The surface we are concerned with lies near the N-terminus of KefF, the glutathione-regulated potassium-efflux system ancillary protein from Elizabethkingia. It takes in loop, helix and strand, and mixes hydrophobic side chains with acidic ones. The binder covering it was a nanobody, numbered here sequentially along its chain rather than by an antibody scheme. Every structure and binding effect you will meet was computed, and none was measured.

Here is the target: MNKTLVIFAHPYFEYSKANIRLIEAYQNIENVTFRDLYEEYPDFNIAAFKERKRLMVYDTIIFHFPMIWFGMPPLLKLWIDEVFDMKWLSGLDTSPVKGKKAYIVLTAGGSQNAYTHNGIYGNPAEDYIKTLTQSLKINHVSVEDIIIIYNSDQLSDYELDHQCKNIRKLALST

And here is the starting nanobody: DVQLVESGGGLVQPGGSLRLSCAASESIKSFRFMAWYRQGPGEQRELVAVIHSRGYTYYADSVKGRFTISRDNAKNMVYLLMSNLRPEDTAVYYCNRFVHTPWGQGTQVTVSS

The predicted pose of the binder on its target:
């Protein structure tokens, strides 16, 4: 059975009703483990060896985080920096992430129209997370899908339920 | 895994009040979120309320204004104060470290005249 790790990173989660509703999607799925990075590392002291050992048992990673100032949250960036070892690129060390699949669930407060060449943010939302997707790609992790939830704090209950179901379908299929 | 034991359920008249308790087997101080869920007969489990370690709260629309979630980190307890209860509130109520498993046994609340 494929084992899936959800890495959730939201520094301001107490202010995000959308993300409270969305992460319910991961509840009670046998092959899915949910980890809240800001809960695990409130002092930003990443235990890199433990994280690498943890990664060895999972086939799939779901990164779930908000767009914050056109990037990933700082603790998620730090997790990548500390956990991903430059020695893996040499080909001499066995990488615990090589061959894994990744999915990204990104929430954005802005609209899809804002995230266009003609919008006030000037680029598609995917362009602002290339630091994550490129880091995964160069380490031979296949990014299978990127789910972007726009207007995240303005969604109706119906829209949130729909997105939660989509995320749950993703998590169940992994 | 933290073990969570729910209590305080029972039979109550419409318009009545109950206070549910959740005892944790270890310190909950570091848990960012604790939550109450409920599952009515033949229904899926639904989120009722969430409380952050800093005291911020979230409530489902169906219970907003009637239910109050609180936590006592010193006693490792989470509470749900339910007021103005309705027959629709009849369910098994579960305490949970939000999104984390496993589920406890729950406590039955029955609102009936």
């Amino acid at each position: 059975m494929n084992k899936t790790l959800v890495i959730f990173a939201h520094p301001y989660f107490e202010y995000s009703k959308a993300n409270i509703r969305l992460i319910e999607a991961y509840q009670n799925i046998e092959n899915v483990t949910f980890r809240d990075l800001y809960e695990e590392y409130p002092d930003f002291n990443i235990a890199a060896f433990k994280e690498r050992k943890r990664l060895m048992v999972y086939d799939t990673i779901i990164f779930h985080f908000p767009m914050i100032w056109f990037g990933m949250p700082p603790l998620l960036k730090l997790w990548i920096d500390e956990v991903f070892d430059m020695k893996w690129l040499s080909g001499l060390d066995t990488s615990p992430v090589k061959g894994k699949k990744a999915y990204i669930v990104l929430t954005a407060g802005g609209s899809q129209n804002a995230y266009t060449h003609n919008g006030i943010y000037g680029n598609p939302a995917e362009d602002y997370i290339k630091t994550l997707t490129q880091s995964l790609k160069i380490n031979h992790v296949s990014v299978e899908d990127i789910i972007i939830i726009y207007n995240s704090d303005q969604l109706s209950d119906y829209e949130l339920d729909h997105q939660c179901k989509n995320i749950r379908k993703l998590a169940l299929s992994t | 895994d933290v073990q969570l034991v729910e209590s305080g359920g029972g039979l109550v008249q419409p318009g009545g009040s109950l206070r549910l308790s959740c005892a944790a087997s270890e310190s909950i101080k570091s848990f960012r979120f604790m939550a109450w869920y409920r599952q009515g007969p033949g229904e899926q489990r639904e989120l009722v309320a969430v409380i952050h370690s800093r005291g911020y709260t979230y409530y489902a629309d169906s219970v907003k204004g009637r239910f109050t979630i609180s936590r006592d980190n010193a006693k490792n307890m989470v509470y749900l104060l339910m007021s103005n209860l309705r027959p629709e509130d009849t369910a098994v109520y579960y305490c949970n470290r939000f999104v984390h498993t496993p589920w406890g046994q729950g406590t039955q609340v029955t609102v009936s005249s």

In the starting model, the binder's CDR1 reached the target's Phe13, Asp36 and Glu39, CDR2 lay against Glu14 and Tyr15, and CDR3 stretched across Ile20, Ile23 and Phe34. Each design was made from the running best and compared with it.

## Design 1: positions 33 and 98

When Phe33Tyr and Phe98Pro were introduced, the predicted complex was about as tight as before. In CDR1, the new tyrosine kept the target's Phe13 but let go of Glu14. In CDR3, proline gave up the phenylalanine's hold on the target's Phe13, Ile20, Ile23 and Glu24. A gain and a loss may have cancelled, and we stayed with the starting nanobody.

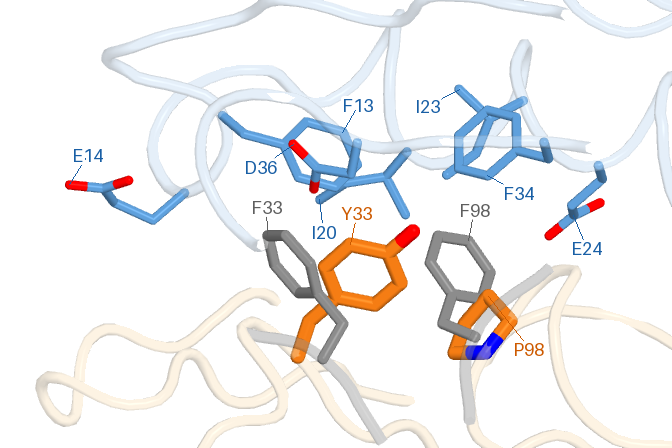
Phe33Tyr and Phe98Pro near the target's Phe13, Ile20 and Ile23, with old side chains gray, new ones orange and target residues blue. Dashes in these pictures mark polar contacts in a single prediction; a bond that most other predictions lack is treated as absent in the text.

## Design 2: positions 52 and 56

His52Phe and Tyr56Lys, both in CDR2, left the nanobody a far stronger predicted binder. Histidine had touched only the target's Glu14, whereas phenylalanine also reached Phe13 and Ile20, greasy partners that suit a nonpolar ring. Lys56 lay against the target's Glu14 and Tyr15, just as tyrosine had. The contacts pointed to position 52, although this design could not separate the replacements. Both entered the running best.

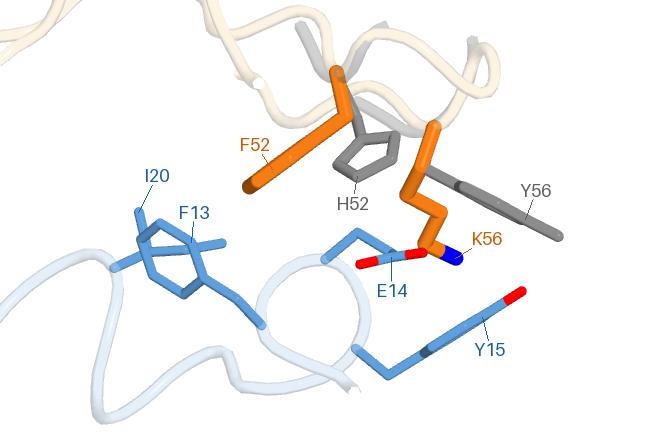
His52Phe and Tyr56Lys with the target's Phe13, Glu14, Tyr15 and Ile20.

## Design 3: positions 52 and 98

Introducing Phe52Trp and Phe98His sharply lowered computed binding. Tryptophan met the same target residues as phenylalanine, but the binder's Tyr58 lost its hydrogen bond to the backbone of the target's Glu14. Position 98 exchanged the target's Ile23 for Phe34. The bulkier ring at 52 may have unsettled CDR2, though either replacement could have been responsible. Neither was kept.

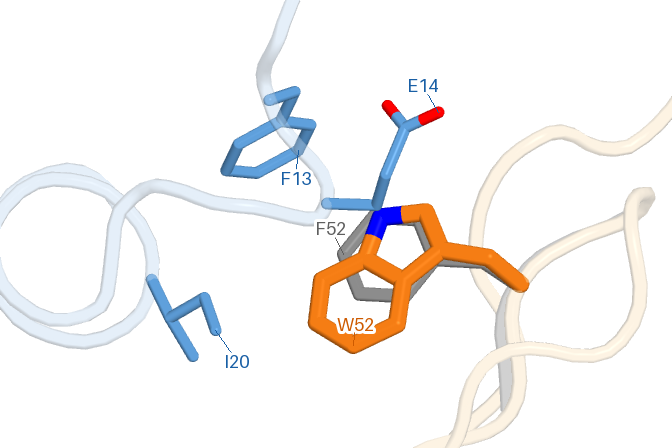
Phe52Trp with the target's Phe13, Glu14 and Ile20.

## Design 4: positions 54 and 97

The Arg54Tyr and Arg97Met replacements greatly reduced predicted affinity. The binder's Arg54, in CDR2, had formed a salt bridge with the target's Glu14, and Arg97, in CDR3, another with Glu39. With both charges gone, the nanobody could not be placed reliably, so there were no new contacts to read. Losing charge complementarity was a plausible cause, and both arginines stayed.

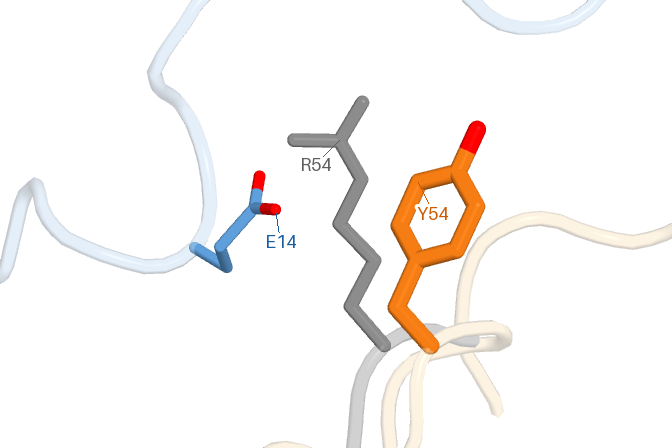
Arg54Tyr beside the target's Glu14.

## Design 5: position 33

The binder bearing Phe33Tyr alone was predicted to stick better than the running best. The ring still rested on the target's Phe13, and now also met Asp36 and hydrogen-bonded to it. Tyrosine probably suited this border between aromatic and acidic surface because it offers both a ring and a hydroxyl. We carried it forward.

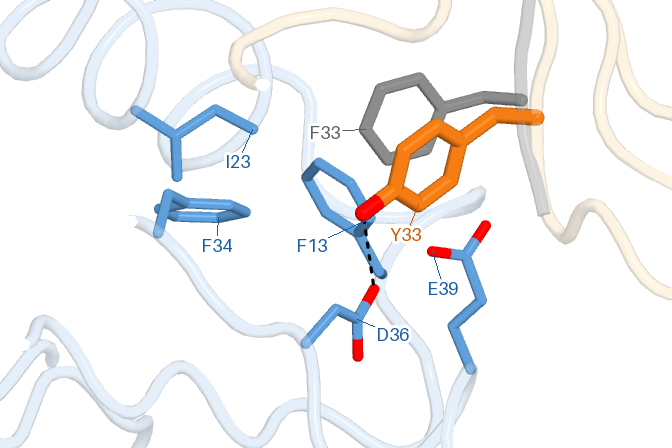
Phe33Tyr among the target's Phe13, Asp36 and Glu39.

## Design 6: position 97

The Arg97Pro variant lost affinity in the model. The salt bridge to the target's Glu39 disappeared, and proline found no lasting partner. Hydrogen bonds from the binder's Tyr33 to Asp36 and from its Phe98 backbone to Gln27 went too. Proline removes the charge and also constrains the backbone, so either effect could have mattered. We kept arginine.

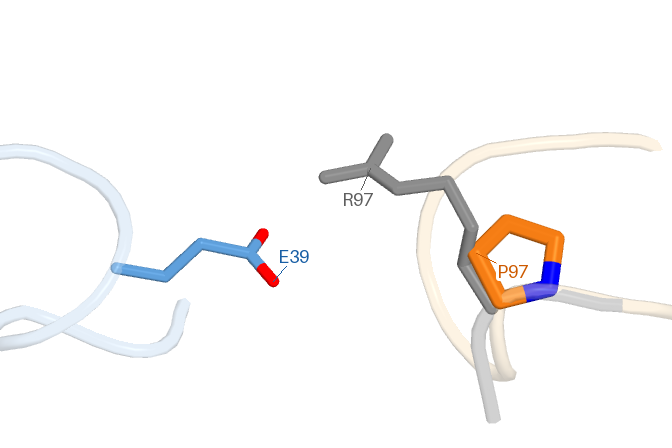
Arg97Pro beside the target's Glu39.

## Design 7: positions 33 and 100

When Tyr33Lys and His100Leu were introduced, the modelled complex was weaker. Lysine still touched the target's Phe13 and formed salt bridges with Asp36 and Glu39, while leucine, in CDR3, met Phe34 as histidine had. So new salt bridges did not guarantee a better design. Perhaps the ring at 33 was missed, but the contacts did not settle it. We dropped the pair.

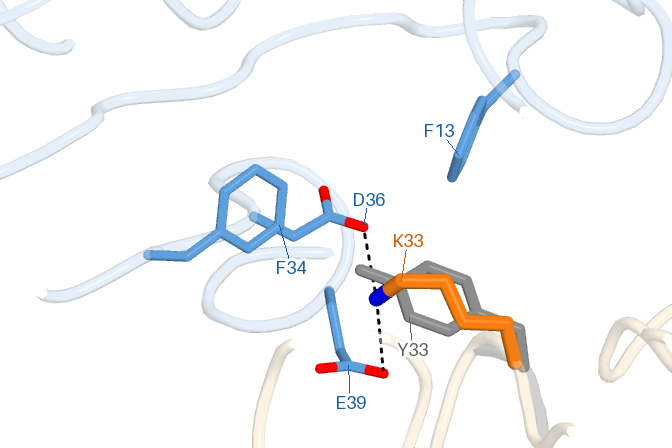
Tyr33Lys with the target's Phe13, Asp36 and Glu39.

## Design 8: positions 32 and 52

Arg32Leu and Phe52Tyr made the nanobody a far weaker binder by prediction, with no trustworthy placement on the target. In CDR1, Arg32 had hydrogen-bonded to the backbone of the target's His10 and Pro11 and formed salt bridges with Glu14 and Asp36. A leucine side chain can do none of that. Tyrosine, meanwhile, added a hydroxyl to the ring that had lain against Phe13 and Ile20. Either might have hurt, and neither was retained.

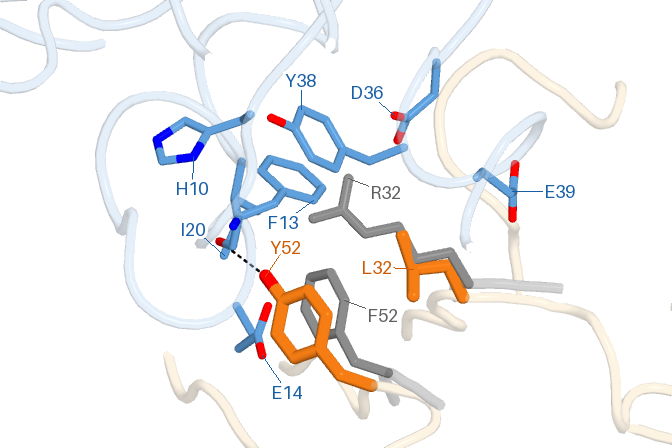
Arg32Leu and Phe52Tyr with the target's His10, Phe13, Glu14, Ile20 and Asp36.

## Design 9: position 98

Introducing Phe98Arg raised predicted binding. Phenylalanine had rested on the target's Phe13, Ile20 and Ile23, whereas arginine formed salt bridges with Glu39 and Glu40. Elsewhere, the binder's framework Tyr37 gained a hydrogen bond to Glu24, and its Tyr33 lost the one to Asp36. A long, positive side chain probably suited these acidic surroundings, although the rearrangement may have contributed. This became the running best.

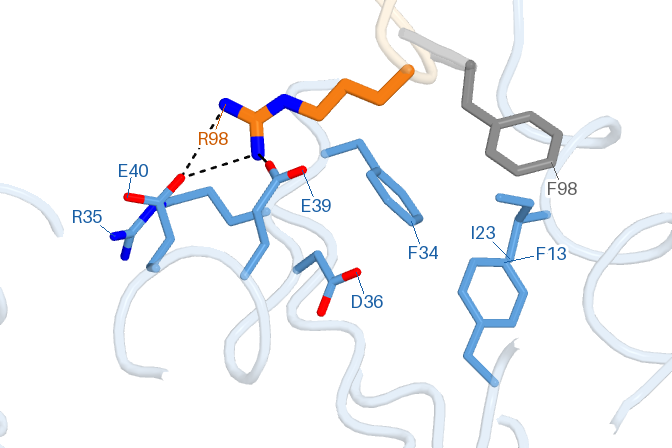
Phe98Arg with the target's Phe13, Ile23, Glu39 and Glu40.

## Design 10: positions 29 and 56

The Lys29Thr and Lys56Ile replacements were roughly neutral for computed affinity. Position 29, in CDR1, had no consistent partner before or after. Isoleucine at 56 lay against the target's Glu14 and Tyr15, as lysine and tyrosine had, suggesting that this contact did not need a charge. The running best was unchanged.

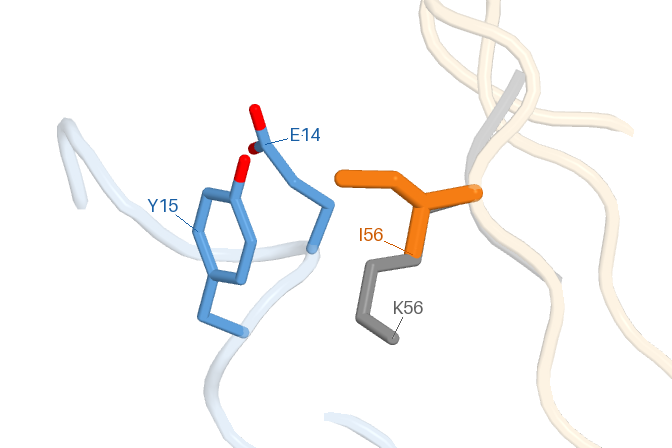
Lys56Ile against the target's Glu14 and Tyr15.

## Design 11: position 52

The binder bearing Phe52Leu stuck far worse than the running best, according to the prediction. Leucine kept the target's Glu14 but lost Phe13 and Ile20, and the binder's Lys56 came away from Glu14 and Tyr15. Here position 52 was changed on its own, and being hydrophobic was not enough. The flat ring's reach apparently helped seat CDR2, so phenylalanine stayed.

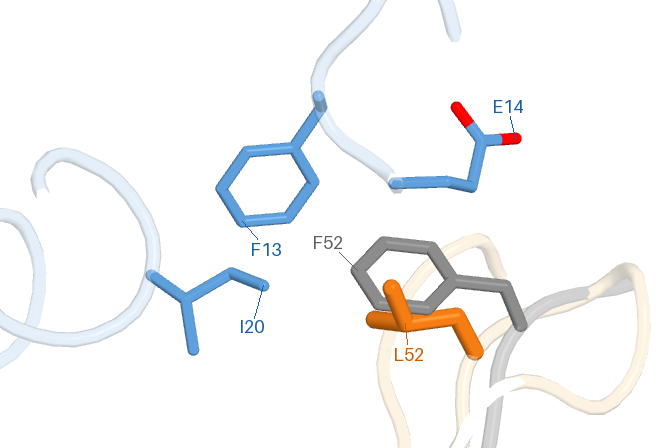
Phe52Leu with the target's Phe13, Glu14 and Ile20.

## Design 12: positions 31 and 52

The Phe31Gln and Phe52Trp variant lost a great deal of predicted affinity. Position 31, in CDR1, only grazed the target's Glu39 with either side chain. Tryptophan again kept Phe13, Glu14 and Ile20, while the binder's Arg32 lost its salt bridge to Glu14 and its Tyr58 left Arg21. Tryptophan had now appeared in two much poorer designs, which suggested excess bulk, though it was never tested alone. We set both replacements aside.

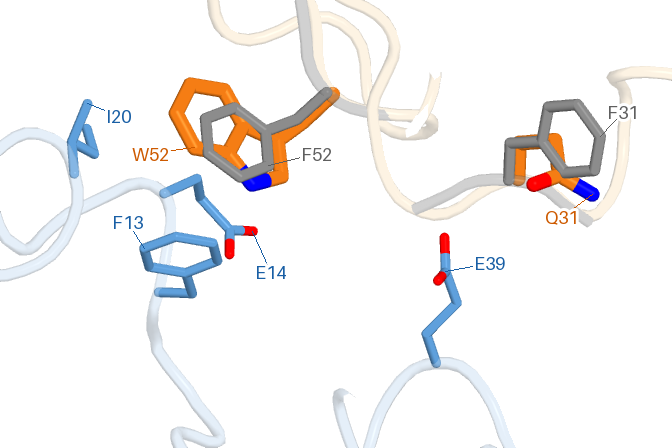
Phe31Gln and Phe52Trp with the target's Phe13, Glu14, Ile20 and Glu39.

## Design 13: position 30

When Ser30Asn was introduced, the computed complex was hardly different. This CDR1 position just brushed the target's Glu39 before and after, so exchanging one small polar residue for another had little to act on. Serine remained.

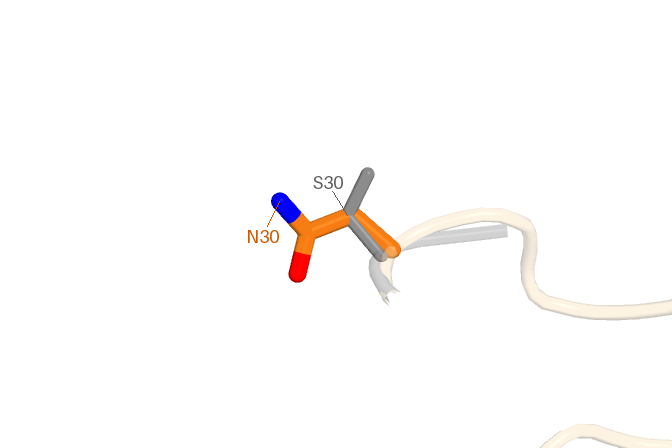
Ser30Asn, with no target residue near enough to be drawn.

## Design 14: position 30

Ser30Ile left the nanobody a weaker predicted binder. Its own contact with the target's Glu39 remained marginal, but the binder's Arg32 and Arg54 both lost salt bridges to Glu14. A branched, hydrophobic side chain may have disturbed the loop where serine and asparagine did not. We kept serine again.

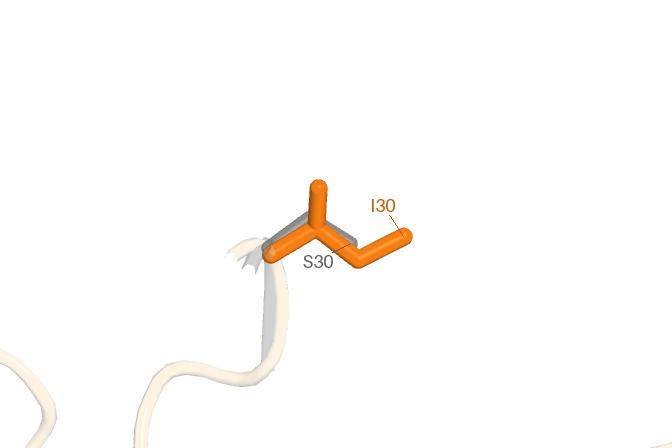
Ser30Ile, shown without target residues because none lies close enough.

## Design 15: positions 32 and 99

Introducing Arg32Asn and Val99Phe lowered modelled binding. Asparagine held on to the target's Glu39 but lost His10, Phe13 and the salt bridges to Glu14 and Asp36. In CDR3, phenylalanine covered the same Ile23, Tyr26, Gln27 and Phe34 as valine, while the binder's Arg98 switched from Glu39 and Glu40 to Glu24. The shorter, neutral residue at 32 was the likelier cause, without being isolated. Neither replacement went forward.

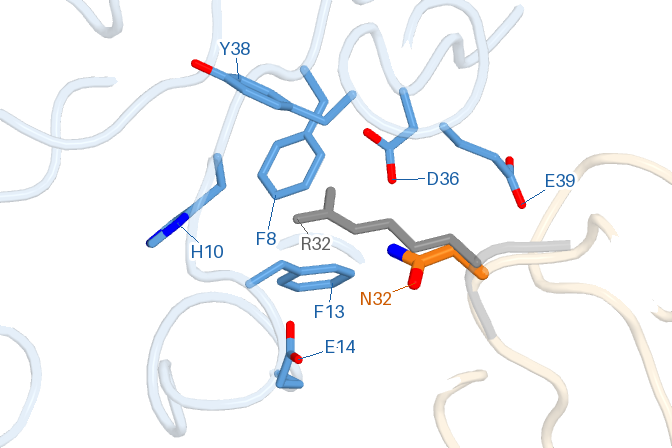
Arg32Asn with the target's His10, Phe13, Glu14, Asp36 and Glu39.

## Design 16: position 29

The Lys29Thr replacement alone was about neutral for predicted affinity, and we kept lysine. Neither side chain engaged the target steadily. Notice, though, that the binder's Arg32 and Arg54 lost their salt bridges to Glu14 here too, at no clear cost. That loss alone was therefore a poor explanation for Ser30Ile.

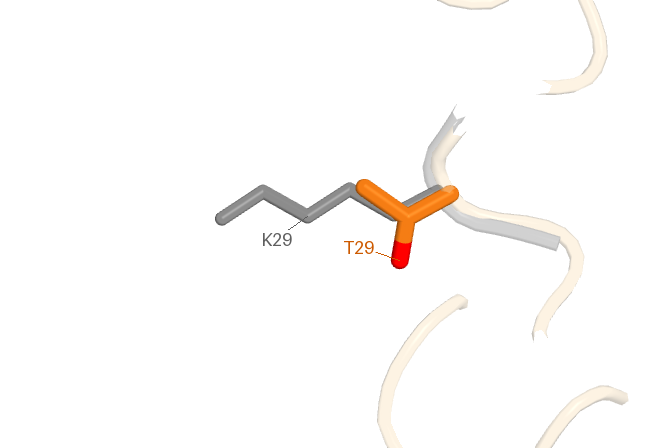
Lys29Thr, with no target residue close enough to appear.

## Design 17: positions 100 and 101

The binder bearing His100Gly and Thr101Ala, both in CDR3, was predicted to stick better than the running best. Histidine had hydrogen-bonded to the backbone of the target's Tyr26 and Val32 and touched Ile29 and Val32. Glycine instead made a backbone hydrogen bond to Gln27, and position 101 had no regular partner either way. The binder's Arg98 lost its salt bridges, and its Arg32 the one to Glu14, so the contacts did not explain the gain. Smaller residues may have let the loop settle more comfortably. We kept both.

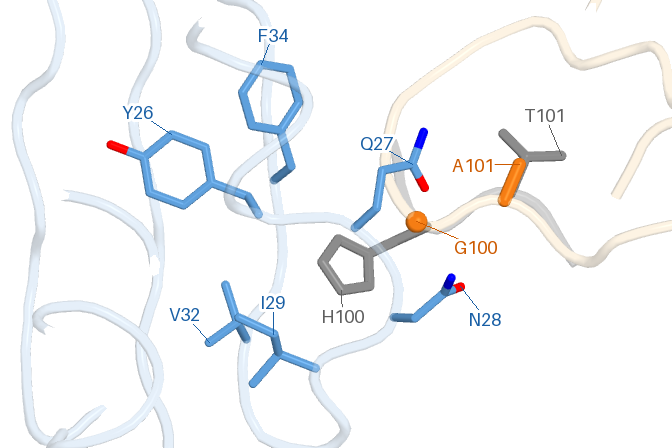
His100Gly and Thr101Ala near the target's Tyr26, Gln27, Ile29 and Val32.

## What this target wants

Design 17 was the best overall, with a confidently modelled interface and far better predicted binding than the start. It carried Phe33Tyr, His52Phe, Tyr56Lys, Phe98Arg, His100Gly and Thr101Ala.

Here is its sequence: DVQLVESGGGLVQPGGSLRLSCAASESIKSFRYMAWYRQGPGEQRELVAVIFSRGKTYYADSVKGRFTISRDNAKNMVYLLMSNLRPEDTAVYYCNRRVGAPWGQGTQVTVSS

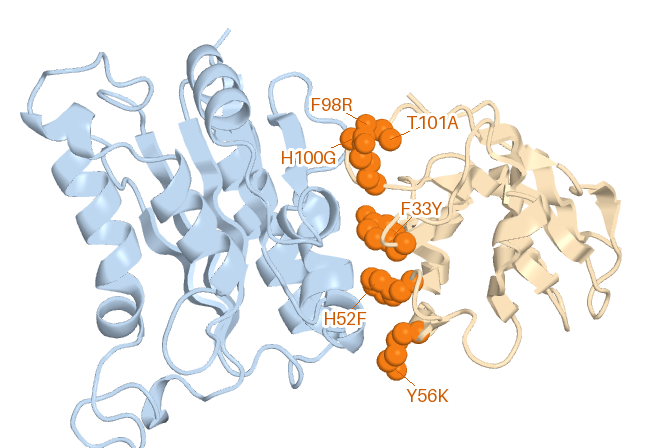
The whole final complex, with the target pale blue, the binder pale orange and side chains that differ from the start as orange spheres.

So what do the predictions favor? At binder position 52, they favor phenylalanine against the target's Phe13, Glu14 and Ile20. At 33, they favor tyrosine on Phe13, although its hydrogen bond to Asp36 did not persist. Valine at 99 covered the target's Ile23, Tyr26 and Phe34 in the final model, and the neighbouring glycine and alanine were favored as a pair.

Around these contacts, they favor arginines facing the target's acids: Arg32 at Asp36, Arg97 at Glu39 and, less certainly, Arg54 at Glu14. Arginine was also preferred to phenylalanine at 98, though it held no steady contact in the final model. Binder positions 29 and 56 appeared tolerant, and 30 accepted small polar residues.

The predictions argue against leucine at 52, proline at 97 and isoleucine at 30, each tested alone. On the weaker evidence of paired replacements, they also discourage tryptophan or tyrosine at 52, lysine at 33, and giving up the arginine at 32 or 54.